# Mutating a nanobody against a DsrE/DsrF-like protein

The target is a DsrE/DsrF-like family protein from Micrococcaceae.

Target sequence: MTWRLLLHLAGPGTEPFPDVATALQVARNAHERMSDTIVEVIVQGPSVSQLAADGKHAPDIAALHGIPGICITACANSLHAAGLAPDALVEGVAVVPAAIAHLAQRQHDGAAYVRL

Starting nanobody, numbered sequentially along the chain: QVQLVESGGGLVQAGGSLRLSCAASGSDFHGWTRGWYRQAPGKQRELVAAISSWGRTYYADSVKGRFTISRGNAKNTVYLQMNSLSVEDTAVYYCAANPSFDPGAWSIPELQDYWGQGTQVTVSS

A model of the two together, with the target as the first chain:
């Protein structure tokens, strides 16, 4: 049965806190170990700036096009606070209106949750 | 407020064509996978087609070669071109949105984040 694992990246994205590259590596490891799982990386707070198409993480994010079982979403409120328009993000990064509401609905629907 | 609104349904004779549209508002959907489902009376809702933000497509076997999903230039509207229609295509057609482009997830209606209200397609013999 298909189910979701939510990886919540909400920190500043600087040491000692995980960045987008770390979150994607965790997502890949989880996807490889768990069949029938969709891994959703939800990015909230300052780390949304790491989803920019002109940023250093862009190749890692773009590689997700080859991995249908991993997706990445960004909080619209966090993007607004960072001054980033959705069209400045790497292709395939989905935007949700509010990360907390999205996470709550996902968990209400039976998703597993891990804060990174 | 996030909304998906279908249009373009109607009555058509077998062998005919229809084009359905799904307009999205209230959020930016250009990074989302969009898709079409259908539900015939007394049947479960089933996936018809899906398209990722980067243009990859999936089709149910029953419609492959006859139906084409596409995105509009602004990427806020998706279309379903339905050709060579038969009575078996009669259903309410719904559009949906989900960040994932995993066929396993898209085959499960309960995993979709947003739904349209539906548009009726009726194919007469």
């Amino acid at each position: 049965m298909t189910w979701r694992l939510l990886l919540h990246l909400a920190g500043p994205g600087t040491e000692p806190f995980p960045d987008v590259a770390t979150a994607l590596q965790v997502a890949r490891n989880a996807h490889e170990r768990m069949s029938d799982t969709i891994v959703e990386v939800i990015v909230q707070g300052p780390s949304v700036s790491q989803l920019a198409a002109d940023g250093k993480h862009a190749p890692d994010i773009a590689a997700l096009h080859g991995i249908p079982g991993i997706c990445i979403t960004a909080c619209a409120n966090s993007l607004h606070a960072a001054g980033l328009a959705p069209d400045a993000l790497v292709e395939g990064v989905a935007v949700v209106p509010a990360a907390i509401a999205h996470l709550a609905q996902r968990q209400h629907d039976g998703a597993a949750y891990v804060r990174l | 407020q996030v909304q998906l609104v279908e249009s373009g349904g109607g009555l058509v004779q077998a062998g005919g064509s229809l084009r359905l549209s799904c307009a999205a508002s209230g959020s930016d959907f250009h990074g989302w996978t969009r898709g079409w489902y259908r539900q015939a009376p007394g049947k479960q809702r089933e996936l018809v087609a899906a398209i990722s933000s980067w243009g990859r497509t999936y089709y149910a076997d029953s419609v492959k070669g006859r139906f084409t999903i596409s995105r509009g230039n602004a990427k806020n509207t998706v279309y379903l071109q339905m050709n060579s229609l038969s009575v078996e295509d009669t259903a309410v057609y719904y559009c949906a949105a989900n960040p994932s482009f995993d066929p396993g997830a898209w085959s499960i209606p309960e995993l979709q984040d947003y739904w349209g209200q539906g548009t009726q397609v009726t194919v007469s013999s």

All structures and outcomes here are computed rather than measured, with each change in binding reflecting how a model rates that mutant's predicted interface.

## 1. Ser100Phe

Q: The binder's Ser100, in CDR3, grazes target Ile38 and Cys71. Does Ser100Phe qualify as an improvement?

A: It does; predicted binding goes up, and this mutant becomes the running best. Phe100 lies against target Ile38, Gly69, Ile70 and Cys71, probably covering a nonpolar patch that serine is too small to fill.

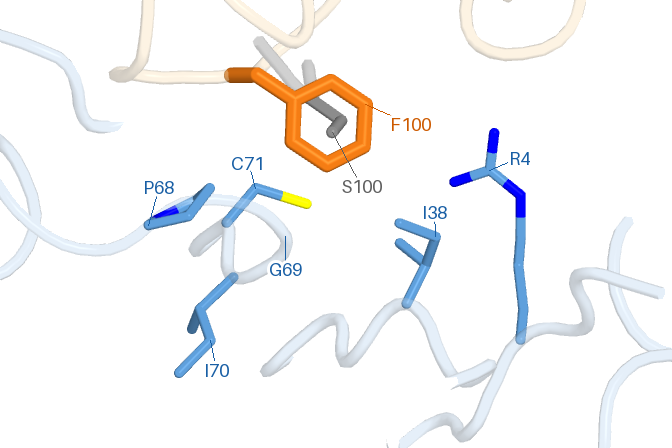
Ser100Phe, with the old side chain gray, the new one orange, and target residues including Ile38 and Cys71 blue. Here and below, any dashes link polar atoms that lie close in one sampled model; the text follows the consensus of the predictions, so the two can differ.

## 2. Phe100Thr and Glu110Asp

Q: In the binder's CDR3, Phe100 covers that patch and Glu110 brushes target Arg4. Would Phe100Thr with Glu110Asp strengthen binding?

A: No, it is predicted to weaken. Thr100 reaches only target Ile38, and Asp110 has no lasting contact. Losing the ring is a plausible cause, though neither mutation is tested alone.

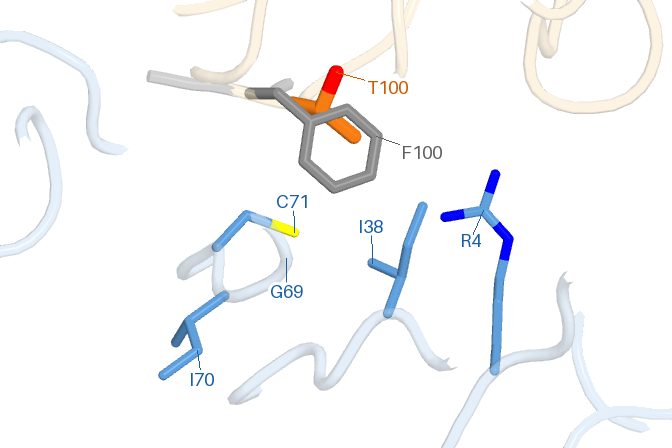
Phe100Thr beside target Ile38, Ile70 and Cys71.

## 3. Asp102Gly

Q: The binder's Asp102, in CDR3, rests on target Pro68. Is the effect of Asp102Gly positive, negative or null?

A: Negative, in the prediction. Gly102 makes no stable contact, and binder Phe101 loses target Ile72. Glycine may leave the loop too flexible to position its neighbors.

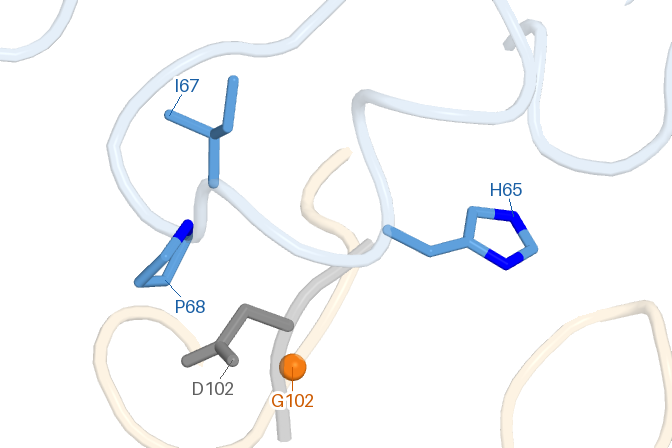
Asp102Gly near target His65 and Pro68.

## 4. Gly104Arg

Q: The binder's Gly104, in CDR3, has no regular partner on the target. Is Gly104Arg worth keeping?

A: It is; modelled binding rises, and it joins Ser100Phe in the running best. Arg104 hydrogen-bonds to the backbone of target Gly66 and leans on Pro68, while binder Asp102 gains target His65. Arginine's length probably brings a hydrogen-bond donor within reach of this target loop.

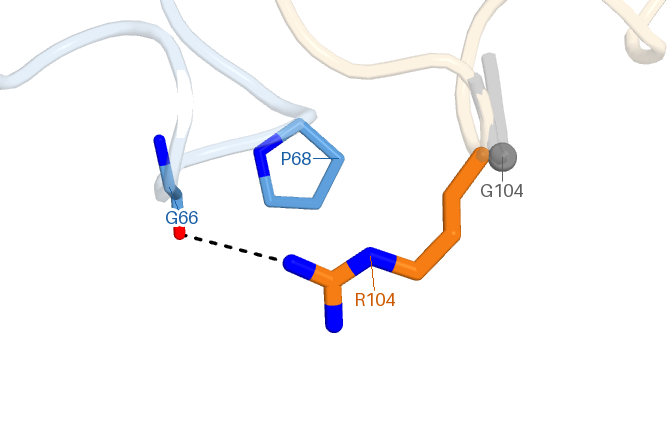
Gly104Arg with target Gly66 and Pro68.

## 5. Trp54Arg

Q: The binder's Trp54, in CDR2, lies against target His65, Glu91 and Gly92. Would Trp54Arg make binding stronger?

A: No, the model expects it to weaken. Arg54 keeps target Glu91 and hydrogen-bonds to the Leu89 backbone, but gives up His65 and Gly92. The new bond apparently cannot replace the broad ring's packing here.

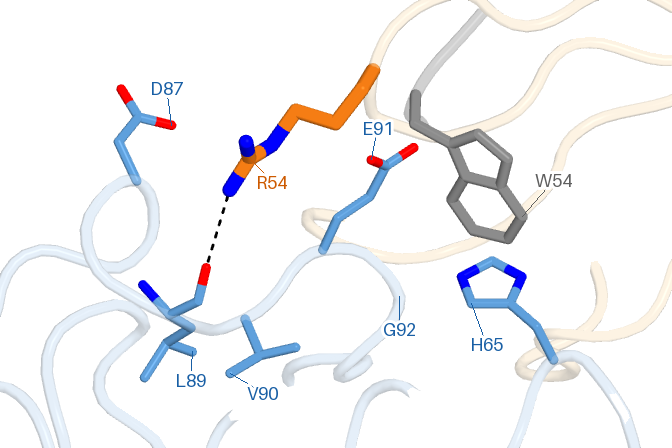
Trp54Arg among target His65, Leu89, Glu91 and Gly92.

## 6. Phe100Tyr

Q: The binder's Phe100 now touches target Ile38, Ile70 and Cys71. Does Phe100Tyr raise affinity, lower it or leave it alone?

A: It lowers predicted affinity. Tyr100 keeps those contacts and adds a hydrogen bond to target Arg4, so the contacts do not explain the drop. Stripping water from the hydroxyl may cost more than the bond returns.

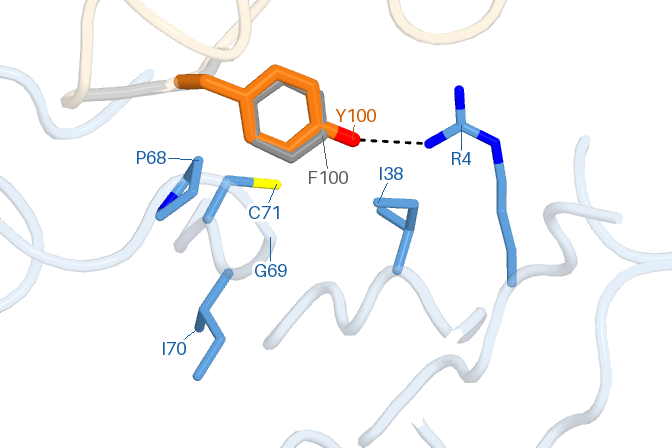
Phe100Tyr beside target Arg4, Ile38 and Cys71.

## 7. Asp102Gly

Q: With Arg104 present, the binder's Asp102 touches target His65 and Pro68. Does Asp102Gly qualify in this setting?

A: It doesn't; computed binding falls sharply. Those contacts vanish, as does Arg104's hydrogen bond to target Gly66, suggesting that aspartate helps hold this version of the loop in place.

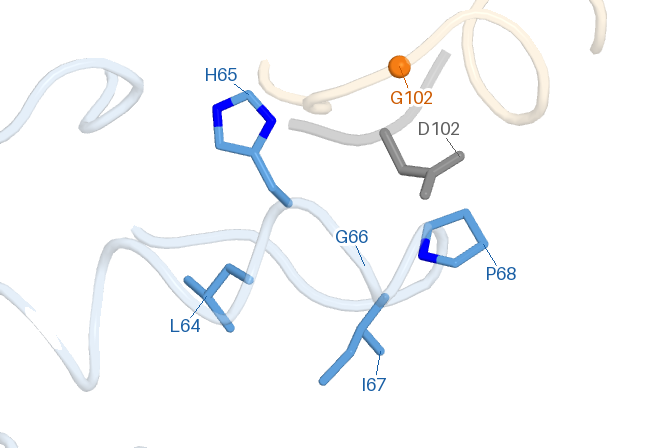
Asp102Gly near target His65, Gly66 and Pro68.

## 8. Phe101Tyr

Q: The binder's Phe101, in CDR3, nestles among target Ile61, Leu64, His65, Ile72, Gly92 and Val93. Would Phe101Tyr tighten binding?

A: No, predicted binding is much weaker. Tyr101 hydrogen-bonds to the backbone of target Gly92 but loses Ile61, Ile72 and Val93. The hydroxyl probably keeps the ring from settling into this greasy pocket.

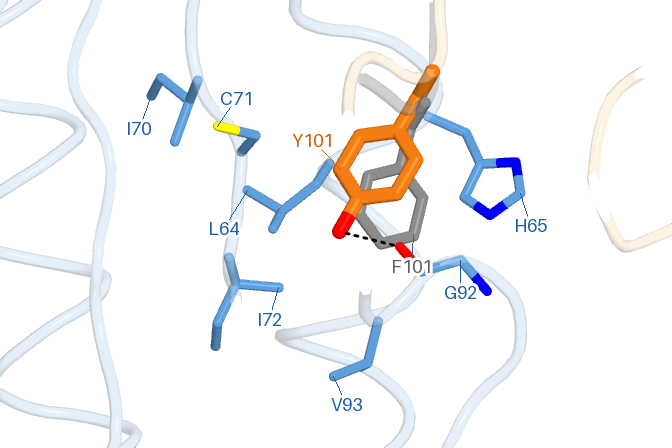
Phe101Tyr among target Leu64, Ile72, Gly92 and Val93.

## 9. Ala105Tyr

Q: The binder's Ala105, in CDR3, sits against target Pro68. Is the effect of Ala105Tyr positive, negative or null?

A: Strongly negative, the model predicts. Tyr105 adds target Ile38 and Gly69, hydrogen-bonding to the latter's backbone. However, binder Phe100, Phe101 and Asp102 lose target Ile70, Ile61 and His65, respectively. The bulky ring seems to displace the rest of the loop.

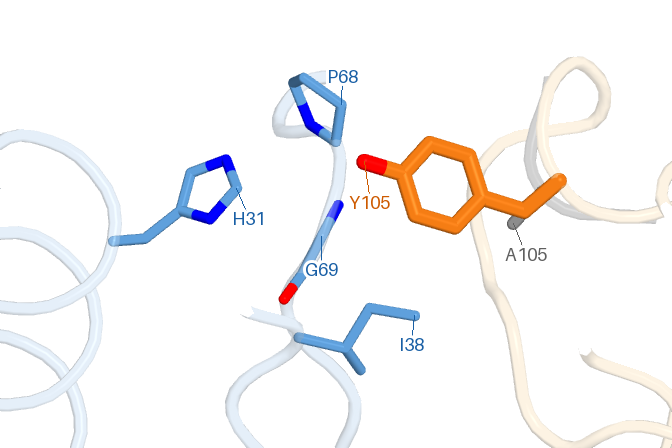
Ala105Tyr beside target Ile38, Pro68 and Gly69.

## 10. Trp54Arg and Asp102Gly

Q: Binder Trp54 touches target His65, Glu91 and Gly92, while binder Asp102 touches target His65 and Pro68. Does Trp54Arg with Asp102Gly earn a place?

A: It doesn't; predicted binding goes down. Arg54 again bonds to the backbone of target Leu89, but neither new residue reaches His65, and binder His30 loses its hydrogen bond to target Pro86. These losses probably outweigh the gain.

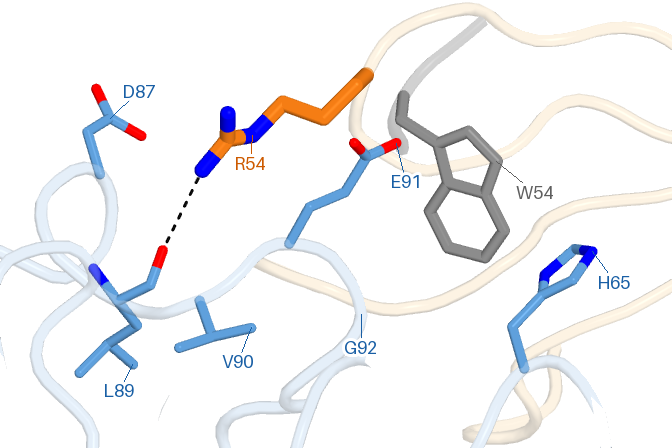
Trp54Arg with target His65, Leu89 and Glu91.

## 11. Pro99Tyr and Asp113Gln

Q: In the binder's CDR3, Pro99 touches target Cys71, and Asp113 forms a salt bridge with target Arg106. Would Pro99Tyr with Asp113Gln strengthen binding?

A: No, it is predicted to weaken greatly. The model cannot place this mutant reliably, so its contacts are unknown. Losing proline's rigidity, aspartate's charge or both could be responsible.

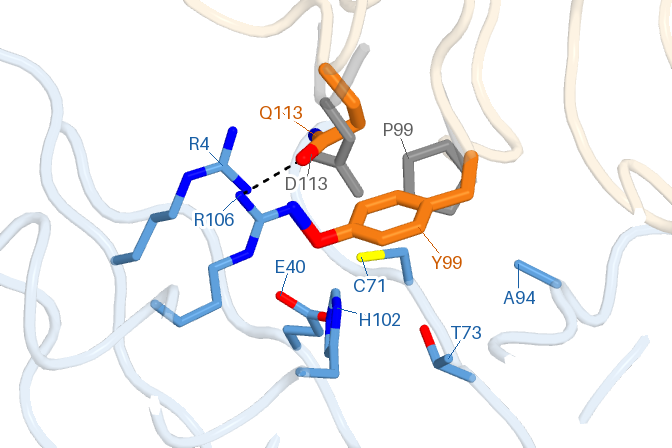
Pro99Tyr and Asp113Gln with target Arg4, Cys71 and Arg106.

## 12. Asn98Thr and Asp102Gly

Q: In the binder's CDR3, Asn98 has no lasting target contact, while Asp102 touches target His65 and Pro68. Does Asn98Thr with Asp102Gly help, hurt or do nothing?

A: It helps predicted binding, and both mutations enter the running best. Thr98 has no regular target partner, and Gly102 only grazes target His65. Binder Arg56 gains a salt bridge to target Glu91, binder Trp54 leaves target His65, and binder Phe101 trades target Ile61 and Leu64 for Glu91.

Since Asp102Gly alone is unfavorable, Thr98 may reshape the loop so that glycine fits. Asn98Thr alone is untested.

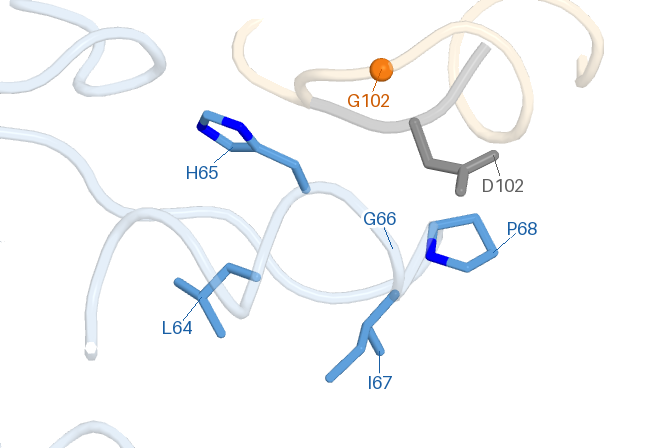
Asp102Gly near target Leu64, His65 and Pro68.

## 13. Phe29Leu and Trp54Arg

Q: The binder's Phe29, in CDR1, makes no stable contact, and its Trp54 now touches target Val90, Glu91 and Gly92. Does Phe29Leu with Trp54Arg qualify?

A: It doesn't; predicted binding is about flat, so the running best stays. Leu29 also lacks a partner. Arg54 hydrogen-bonds to the backbones of target Asp87 and Leu89, and binder Ser52 bonds to target Glu91, perhaps offsetting the lost packing.

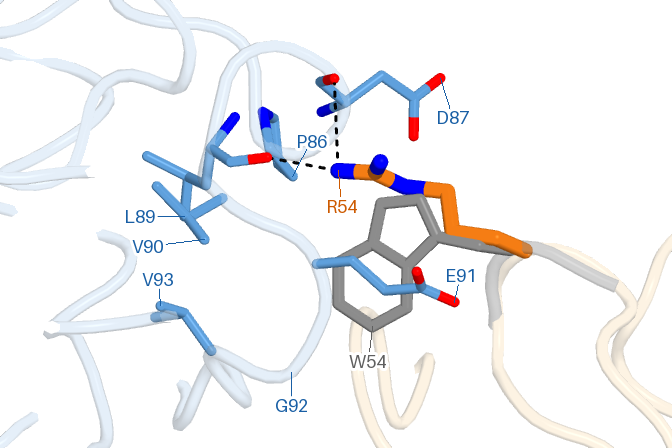
Trp54Arg beside target Asp87, Leu89 and Glu91.

## 14. Gly102His and Leu111Phe

Q: In the binder's CDR3, Gly102 skims target His65, and Leu111 rests on target Ile38 and Pro68. Would Gly102His with Leu111Phe make binding stronger?

A: No, modelled binding weakens. His102 reaches target Gly66 and Pro68, while Phe111 keeps only Ile38. The binder also loses Arg56's salt bridge and Arg104's hydrogen bond. Either larger side chain could be crowding the loop.

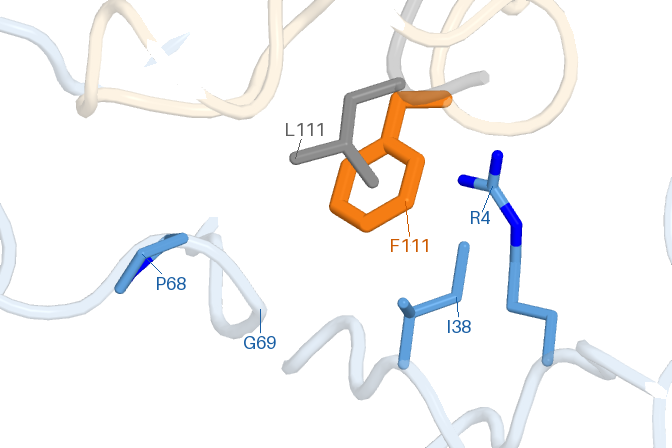
Leu111Phe near target Ile38 and Pro68.

## 15. Ser52Phe

Q: The binder's Ser52, in CDR2, lightly touches target Glu91. Is the effect of Ser52Phe positive, negative or null?

A: Negative, as computed. Phe52 presses on target Glu91, and binder Trp54 exchanges target Gly92 for Pro86 and Asp87. A large nonpolar ring probably suits the charged glutamate poorly.

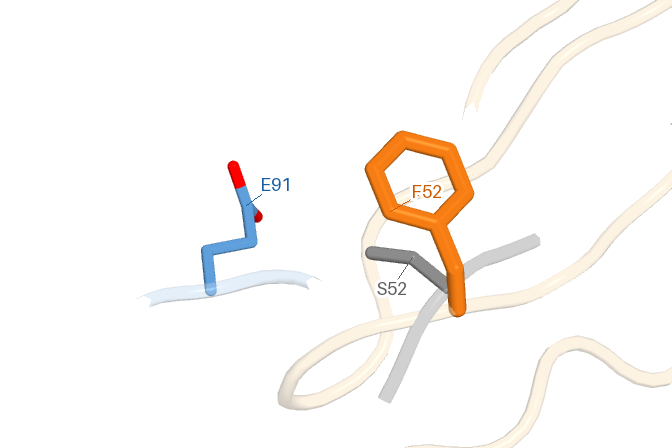
Ser52Phe beside target Glu91.

## 16. Trp54Arg

Q: The binder's Trp54 still lies on target Val90, Glu91 and Gly92. Is Trp54Arg alone worth keeping now?

A: It isn't; predicted binding hardly changes. The hydrogen bonds of mutant 13 return. Arginine may be tolerated here, unlike in mutant 5, because tryptophan no longer has a contact with target His65 to lose.

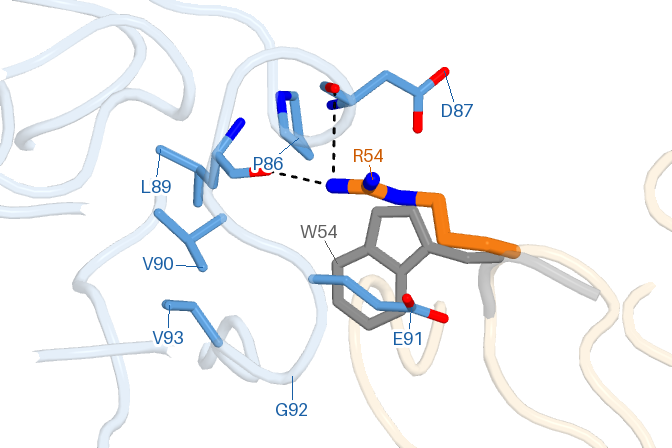
Trp54Arg among target Asp87, Leu89, Val90 and Glu91.

## What this target wants

The best design is mutant 12, carrying Asn98Thr, Ser100Phe, Asp102Gly and Gly104Arg. Its interface is confidently modelled, and its predicted binding is far better than the starting nanobody's.

Final sequence: QVQLVESGGGLVQAGGSLRLSCAASGSDFHGWTRGWYRQAPGKQRELVAAISSWGRTYYADSVKGRFTISRGNAKNTVYLQMNSLSVEDTAVYYCAATPFFGPRAWSIPELQDYWGQGTQVTVSS

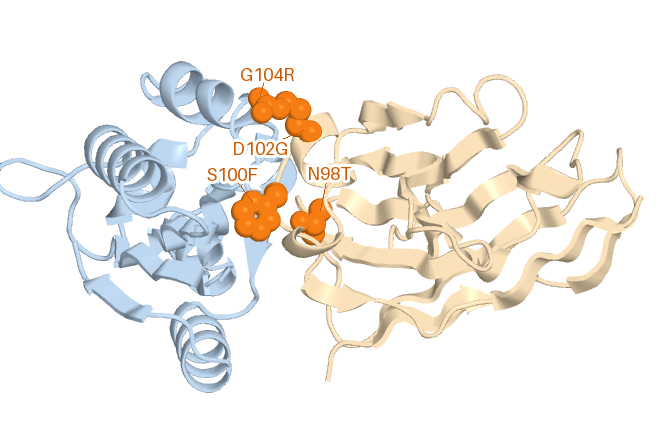
The final complex, with the target pale blue, the binder pale orange and the mutated side chains as orange spheres.

The predictions favor an interface built around the binder's CDR3. Phenylalanine suits position 100, over target Ile38 and Cys71, and position 101, beside target His65 and Gly92. Arginine at 104 reaches the backbone of target Gly66, and a small residue suits 105. Glycine at 102 is favored only alongside Thr98.

Around this core, binder His30 and Trp32 hold the target strand at Val95, although neither is varied. Binder Arg56 pairs with target Glu91, and binder Asp113 with target Arg4 and Arg106. At binder position 54, tryptophan matches or beats arginine.

The predictions disfavor tyrosine at binder positions 100 and 101, bulky rings at 52 and 105, and the paired replacements tried at 99 and 113 or at 102 and 111. A new hydrogen bond seldom improves predicted binding here when it comes at the cost of existing packing.